# Designing a minibinder against a DUF2958 protein

A leucine on a target loop, surrounded by hydrophobic side chains from two binder helices, is the landmark of this site. The target is a DUF2958 domain-containing protein from Promicromonosporaceae, and the binder has 77 residues. All structures and binding effects described here are computed, not measured.

Target sequence: MSANEHPVNMGGAMGQSNVLPETQRRLRGHNFYPPKAQRAAVPALGASAGEALEEKVVHLHYFLGSADWFIVEVDWTTGEGWGFADLGLGHGEWGYIALTELEELRTTRGLPQVVERELDWEPVPFGQTRAARAAR

Starting binder: AAEEAEEFLRGVLRSRRYGGQLRFLLDIARSSRDPEEKRRYISIMVEYAYNKYVRRGILEGVSREDLRKALEELVAE

Computed backbone of the complex, before any changes:
């Protein structure tokens, strides 16, 4: 019996092709996930662990209303991110941020709204963002 | 001023890459046949634009009322 007799991955094609689906693209007006070339520039989870928080580079910025999510690291196979979430209360928290949940998030009152990606975002150290004041 | 807000929003709508969901919100509000529903949609769009453009410093010196007047014009088209 060879070492390659793993069960055939029944979800292999599905998992490879649809891990990060776009479910709100029409309402959002742009892609939630950046182009694949830009994804390569984002560190994997844990890769920036040795850097001080204010020096970690924010590669992506998402927003909804007064809430902001500043993303430093992403595992693109799962959509799990890590960064700083500021929900509009004057302070925020560092932690894991599920991009798949943000992609699907949709307000339920009145006219529905979705999380947007800041398309003109230039990667910048967290300490240079306005959210850095709230983190201190 | 309302005129500045309107000019800015028209510029954003011409930029298909950068309009975000504003175009779809506008289309939904334009298609509403209930005047009260349309007013509610305009109010939601005012907060959307204020948070996206004014709070973030992209559009300065524009009030929520300026945005309301501009959005009322855009929805009426």
């Amino acid at each position: 019996m060879s070492a390659n007799e793993h069960p055939v991955n029944m979800g292999g094609a599905m998992g490879q092709s649809n891990v990060l689906p776009e479910t709100q693209r029409r309402l959002r007006g742009h892609n939630f996930y950046p182009p694949k070339a830009q994804r390569a520039a984002v560190p994997a989870l844990g890769a920036s662990a040795g850097e001080a928080l204010e020096e970690k580079v924010v590669h992506l910025h998402y927003f909804l209303g007064s809430a902001d999510w500043f993303i430093v690291e992403v595992d693109w196979t799962t959509g799990e991110g890590w960064g700083f979430a500021d929900l509009g209360l004057g302070h925020g928290e560092w932690g894991y941020i599920a991009l798949t949940e943000l992609e699907e998030l949709r307000t339920t009152r009145g006219l529905p709204q979705v999380v947007e990606r800041e398309l003109d975002w230039e990667p910048v150290p967290f300490g240079q963002t306005r959210a850095a004041r709230a983190a201190r | 001023a309302a005129e500045e807000a309107e000019e800015f929003l028209r510029g954003v709508l011409r930029s298909r890459r950068y309009g975000g969901q504003l175009r779809f919100l506008l289309d939904i509000a334009r298609s509403s046949r209930d005047p009260e529903e349309k007013r509610r949609y305009i109010s939601i769009m005012v907060e959307y634009a204020y948070n996206k453009y004014v709070r973030r410093g992209i559009l300065e010196g524009v009030s929520r009322e300026d945005l309301r007047k501009a959005l009322e014009e855009l929805v009426a088209e």

That leucine is Leu111, initially covered by binder Leu25, Ile28, Tyr41 and Ile44. Nearby, binder Gln21, Tyr48 and Lys52 converge on target Glu116. Each variant mutates the incumbent, the best binder so far, and is compared with it.

## 1. Positions 17, 21 and 24

With glutamine in place of Arg17, phenylalanine in place of Gln21 and tyrosine in place of Phe24, the predicted outcome is a large loss. No reliable pose emerges. Phenylalanine cannot reproduce Gln21's side-chain hydrogen bonds to target Val114 and Glu116, but the three mutations cannot be separated.

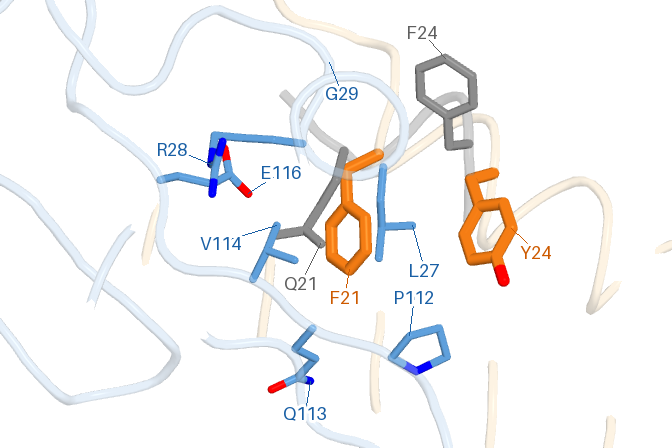
Phe21 and Tyr24 near target Leu27 and Glu116, with old side chains gray, new ones orange and target residues blue. In every panel, a dashed line is a polar contact in that particular model; a bond that most other predictions lack is treated as absent in the text.

## 2. Position 18

For lysine in place of Tyr18, the computed call is that binding is up. This loop tyrosine lies against target Leu119 and hydrogen-bonds to Asp120, while lysine only grazes them. Its positive charge may suit the aspartate. Elsewhere, binder Arg56 trades a salt bridge with target Glu118 for hydrogen bonds to the Gly65 and Ala67 backbone. Lys18 is carried forward.

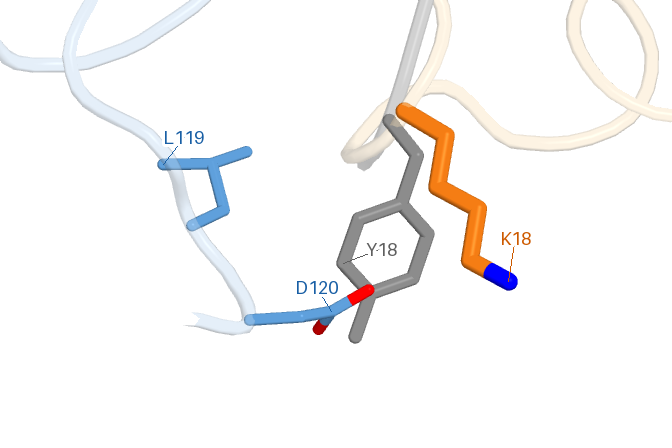
Lysine in place of Tyr18, beside target Leu119 and Asp120.

## 3. Position 51

Modelling aspartate in place of Asn51 gives severely impaired binding. Asn51, in helix 3, rests against target Gly65, and the variant has no dependable pose. The side chains are similar in shape, so the new charge or the lost hydrogen-bond donor is the likely cause.

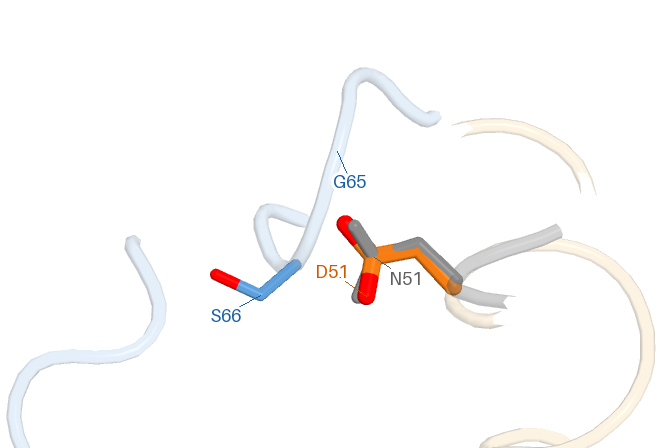
Aspartate in place of Asn51, overlaid on the incumbent's pose near target Gly65 and Ser66.

## 4. Positions 21, 44 and 56

The variant with glutamate in place of Gln21, alanine in place of Ile44 and glutamine in place of Arg56 loses much predicted affinity. Its placement is uncertain. Plausible costs include an acid facing target Glu116, less cover for Leu111 and the loss of Arg56's salt bridge with target Asp68.

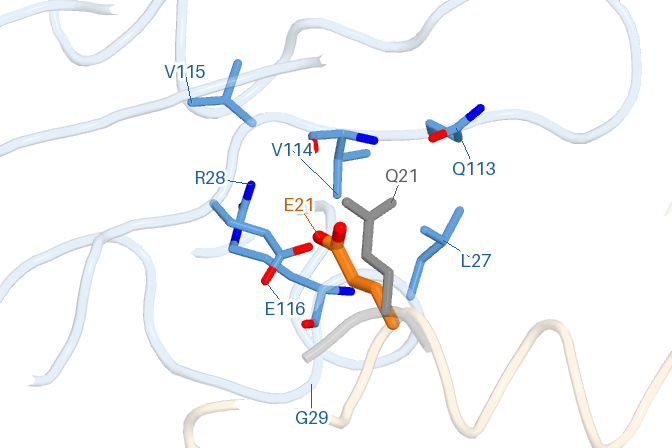
Glutamate in place of Gln21, overlaid on the incumbent's pose near target Val114 and Glu116.

## 5. Position 21

The predicted outcome of lysine in place of Gln21 is a large loss, with no trustworthy pose. Although lysine could pair with target Glu116, charge alone apparently cannot replace an amide that hydrogen-bonds to both that residue and the Val114 backbone.

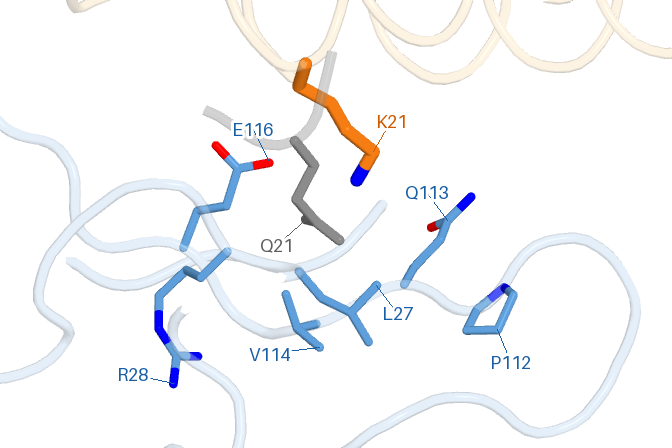
Lysine in place of Gln21, among target Leu27, Val114 and Glu116.

## 6. Position 41

For leucine in place of Tyr41, predicted binding is down. Both side chains reach target Leu111 from helix 3, but binder Ile44 loses target Gly110, and Gln21 loses its contact with Leu27 and backbone hydrogen bond to Arg28. The larger ring may help seat the whole binder.

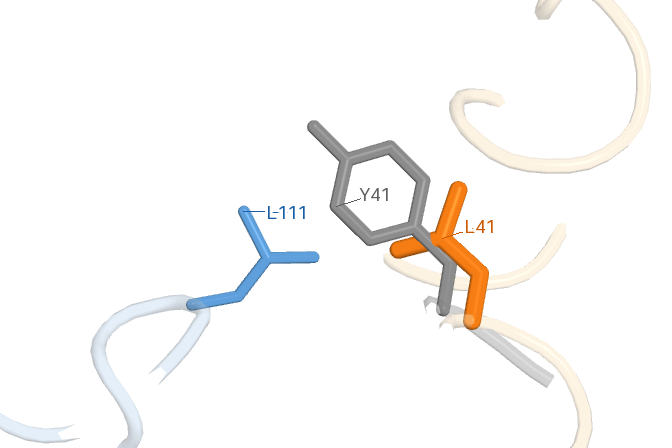
Leucine in place of Tyr41, against target Leu111.

## 7. Position 51

Modelling glutamate in place of Asn51 gives greatly weakened binding and no settled pose. Two acids of different lengths now fare alike, suggesting that negative charge is unwelcome beside target Gly65.

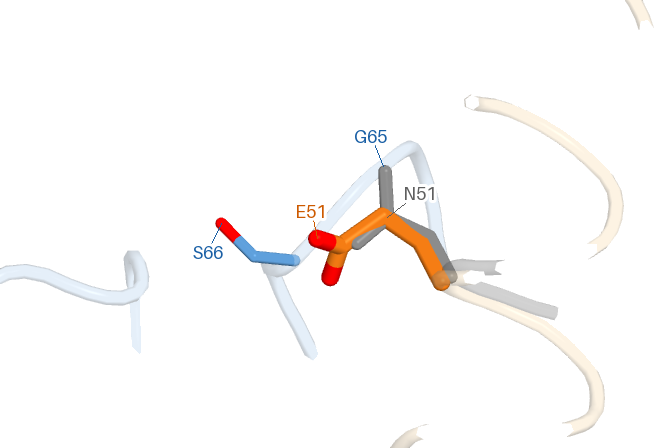
Glutamate in place of Asn51, overlaid on the incumbent's pose near target Gly65 and Ser66.

## 8. Positions 24, 55 and 57

With leucine in place of Phe24, tyrosine in place of Arg55 and tryptophan in place of Gly57, the binder loses much predicted affinity. The original residues meet target Leu27, Ser66 and, faintly, Arg130, respectively. The new rings may crowd this edge, but without a credible pose the cause stays open.

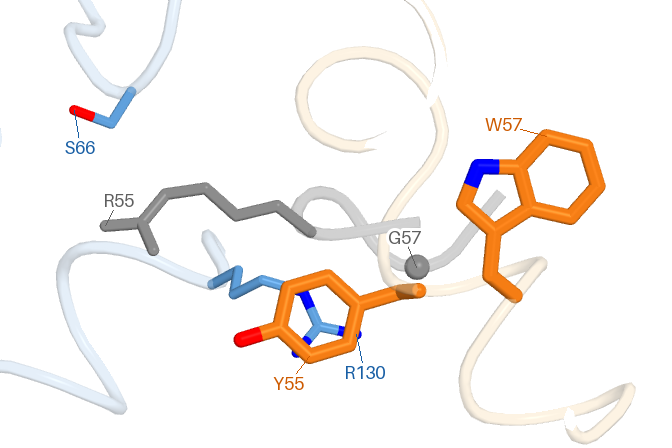
Tyr55 and Trp57, replacing arginine and glycine, overlaid on the incumbent's pose near target Ser66 and Arg130.

## 9. Position 44

The computed outcome of valine in place of Ile44 is a loss. Isoleucine spans target Gly110 and Leu111, whereas valine, one carbon smaller, reaches only Leu111. That extra reach probably improves the fit against the loop.

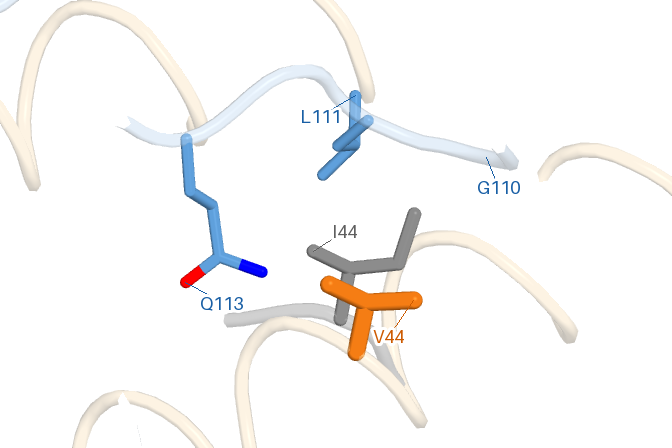
Valine in place of Ile44, near target Gly110 and Leu111.

## 10. Positions 17, 25 and 44

For glutamate in place of Arg17, isoleucine in place of Leu25 and leucine in place of Ile44, predicted binding is down. Position 17 gives up a salt bridge with target Asp120 and gains a backbone hydrogen bond to His30. Both hydrophobic replacements still touch target Leu111, but Leu44 misses Gly110, as valine does. Binder Gln21 also leaves target Leu27 and Arg28. No single mutation can be blamed.

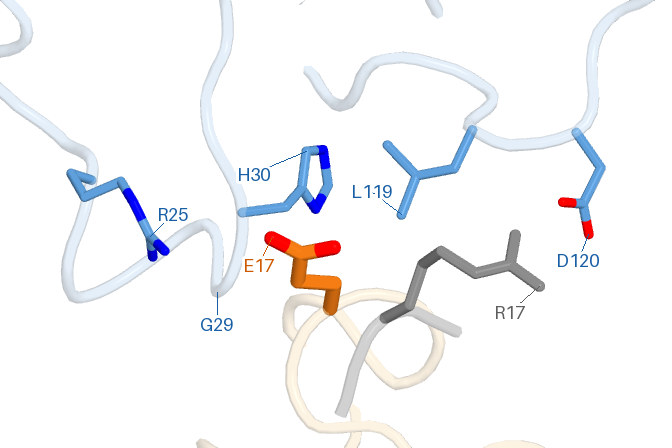
Glutamate in place of Arg17, near target His30, Leu119 and Asp120.

## 11. Position 16

Modelling leucine in place of Arg16 gives strongly impaired binding. Either loop residue merely brushes target Gly29. Binder Arg17 now lies near target Arg117, a possible repulsion, but the contacts do not explain so large an effect.

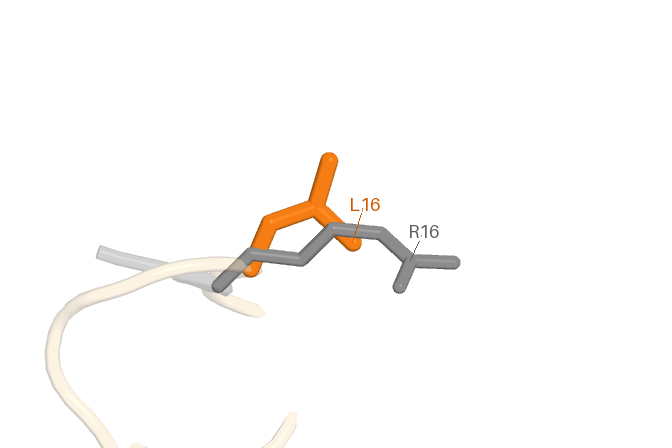
Leucine in place of Arg16, with no target residue close enough to draw.

## 12. Position 55

The variant with leucine in place of Arg55 loses much predicted affinity and cannot be placed reliably. Arginine lies against target Ser66 at the end of helix 3. This polar spot may prefer a long, charged side chain to a greasy one.

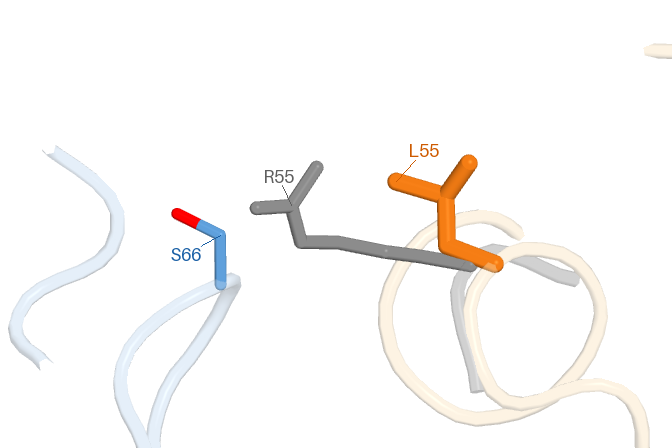
Leucine in place of Arg55, beside target Ser66.

## 13. Positions 24, 52 and 56

With tyrosine in place of Phe24, arginine in place of Lys52 and glutamine in place of Arg56, the predicted outcome is a large loss. Tyr24 keeps target Leu27, and Arg52 keeps Phe63 and the Glu116 salt bridge. Gln56 hydrogen-bonds to target Asp68 and Arg130, but lacks arginine's Phe63 contact, bonds to the target backbone and Asp68 salt bridge. Position 56 is thus a suspect, though binder Gln21 also loses its backbone bond to target Arg28.

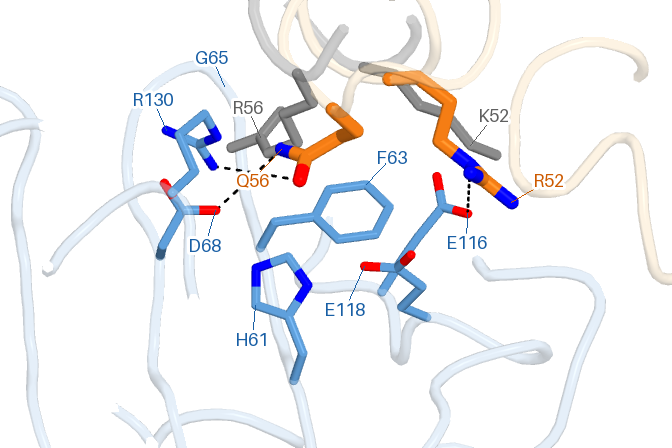
Gln56 and Arg52, replacing arginine and lysine, near target Phe63, Asp68 and Glu116.

## 14. Position 17

For alanine in place of Arg17, predicted binding is up. The contact with target Leu119 and salt bridge with Asp120 disappear, while the backbones of Ala17 and Gln21 gain hydrogen bonds to target His30 and Glu116, respectively. A small side chain may let the loop settle, although variant 10 shows these bonds do not guarantee a gain. Ala17 joins the incumbent.

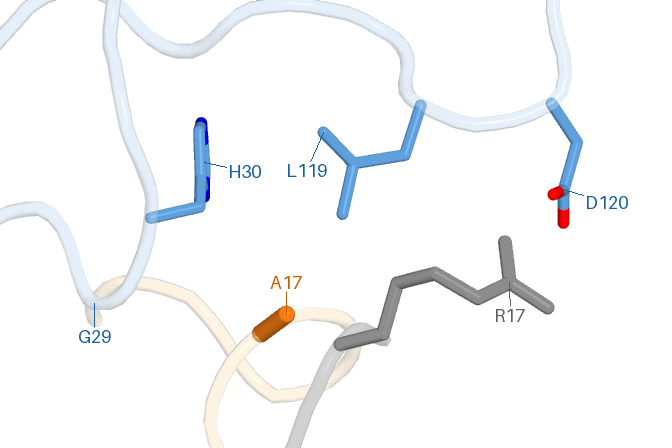
Alanine in place of Arg17, near target His30 and Asp120.

## 15. Position 21

Modelling leucine in place of Gln21 gives severely impaired binding, with no convincing pose. Leucine cannot make the amide's hydrogen bonds to target Val114 and Glu116, and in this background apparently nothing compensates.

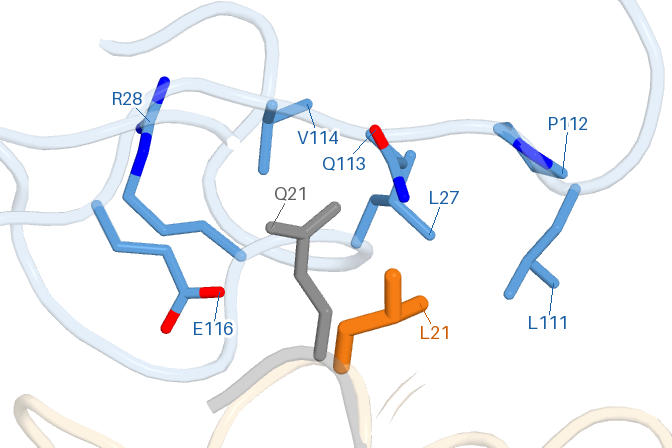
Leucine in place of Gln21, near target Leu27, Val114 and Glu116.

## 16. Positions 21, 24 and 29

With leucine in place of Gln21, alanine in place of Phe24 and valine in place of Ala29, the binder gains predicted affinity. Leu21 nestles against target Leu27 and Glu116, with a backbone hydrogen bond to Arg28. Ala24 scarcely reaches Leu27, while Val29 adds a contact with target Leu111. Binder Ile28 gains target Pro112, and Tyr41 gains Gly110.

Since Leu21 alone fares badly, one or both companion mutations must matter. Removing the ring may let helix 2 sit closer, while valine extends the hydrophobic patch. All three are kept.

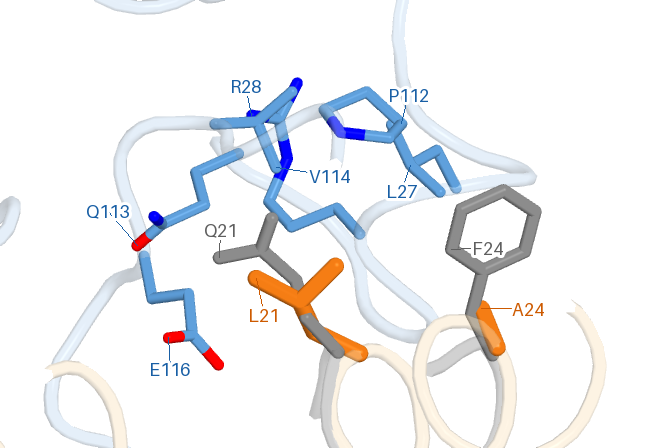
Leu21 and Ala24, replacing glutamine and phenylalanine, near target Leu27, Arg28 and Glu116.

## What the target wants

Variant 16 is the overall best, with far better predicted binding than the start and a confidently modelled interface. It carries Ala17, Lys18, Leu21, Ala24 and Val29.

Final binder: AAEEAEEFLRGVLRSRAKGGLLRALLDIVRSSRDPEEKRRYISIMVEYAYNKYVRRGILEGVSREDLRKALEELVAE

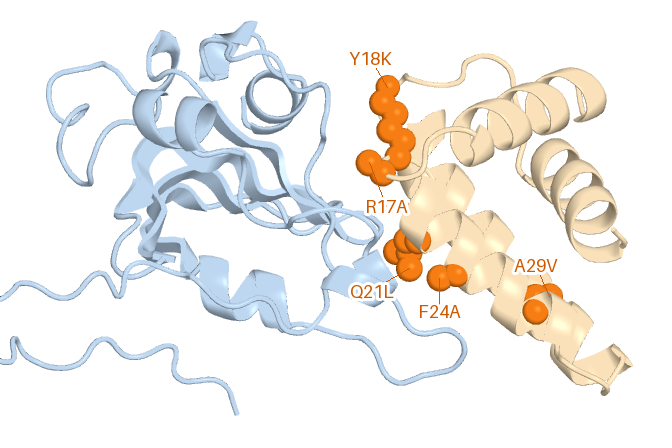
The final complex, with the target pale blue, the binder pale orange and changed side chains as orange spheres.

The predictions favor a hydrophobic cradle for target Leu111, built from binder Leu25, Ile28, Val29, Tyr41 and Ile44. Target Glu116 takes a hydrogen bond from Tyr48 and a salt bridge from Lys52. Position 21 suits glutamine, or leucine when accompanied by Ala24 and Val29.

At one edge, the predictions favor a small residue at binder position 17 and Lys18, which ultimately pairs with target Asp120. At the other, they favor neutral Asn51 against target Gly65, Arg55 against Ser66 and, less certainly, Arg56 against Phe63. They argue against acids at 51, smaller side chains at 41 or 44, leucine at 16 or 55, and lysine or leucine introduced alone at 21.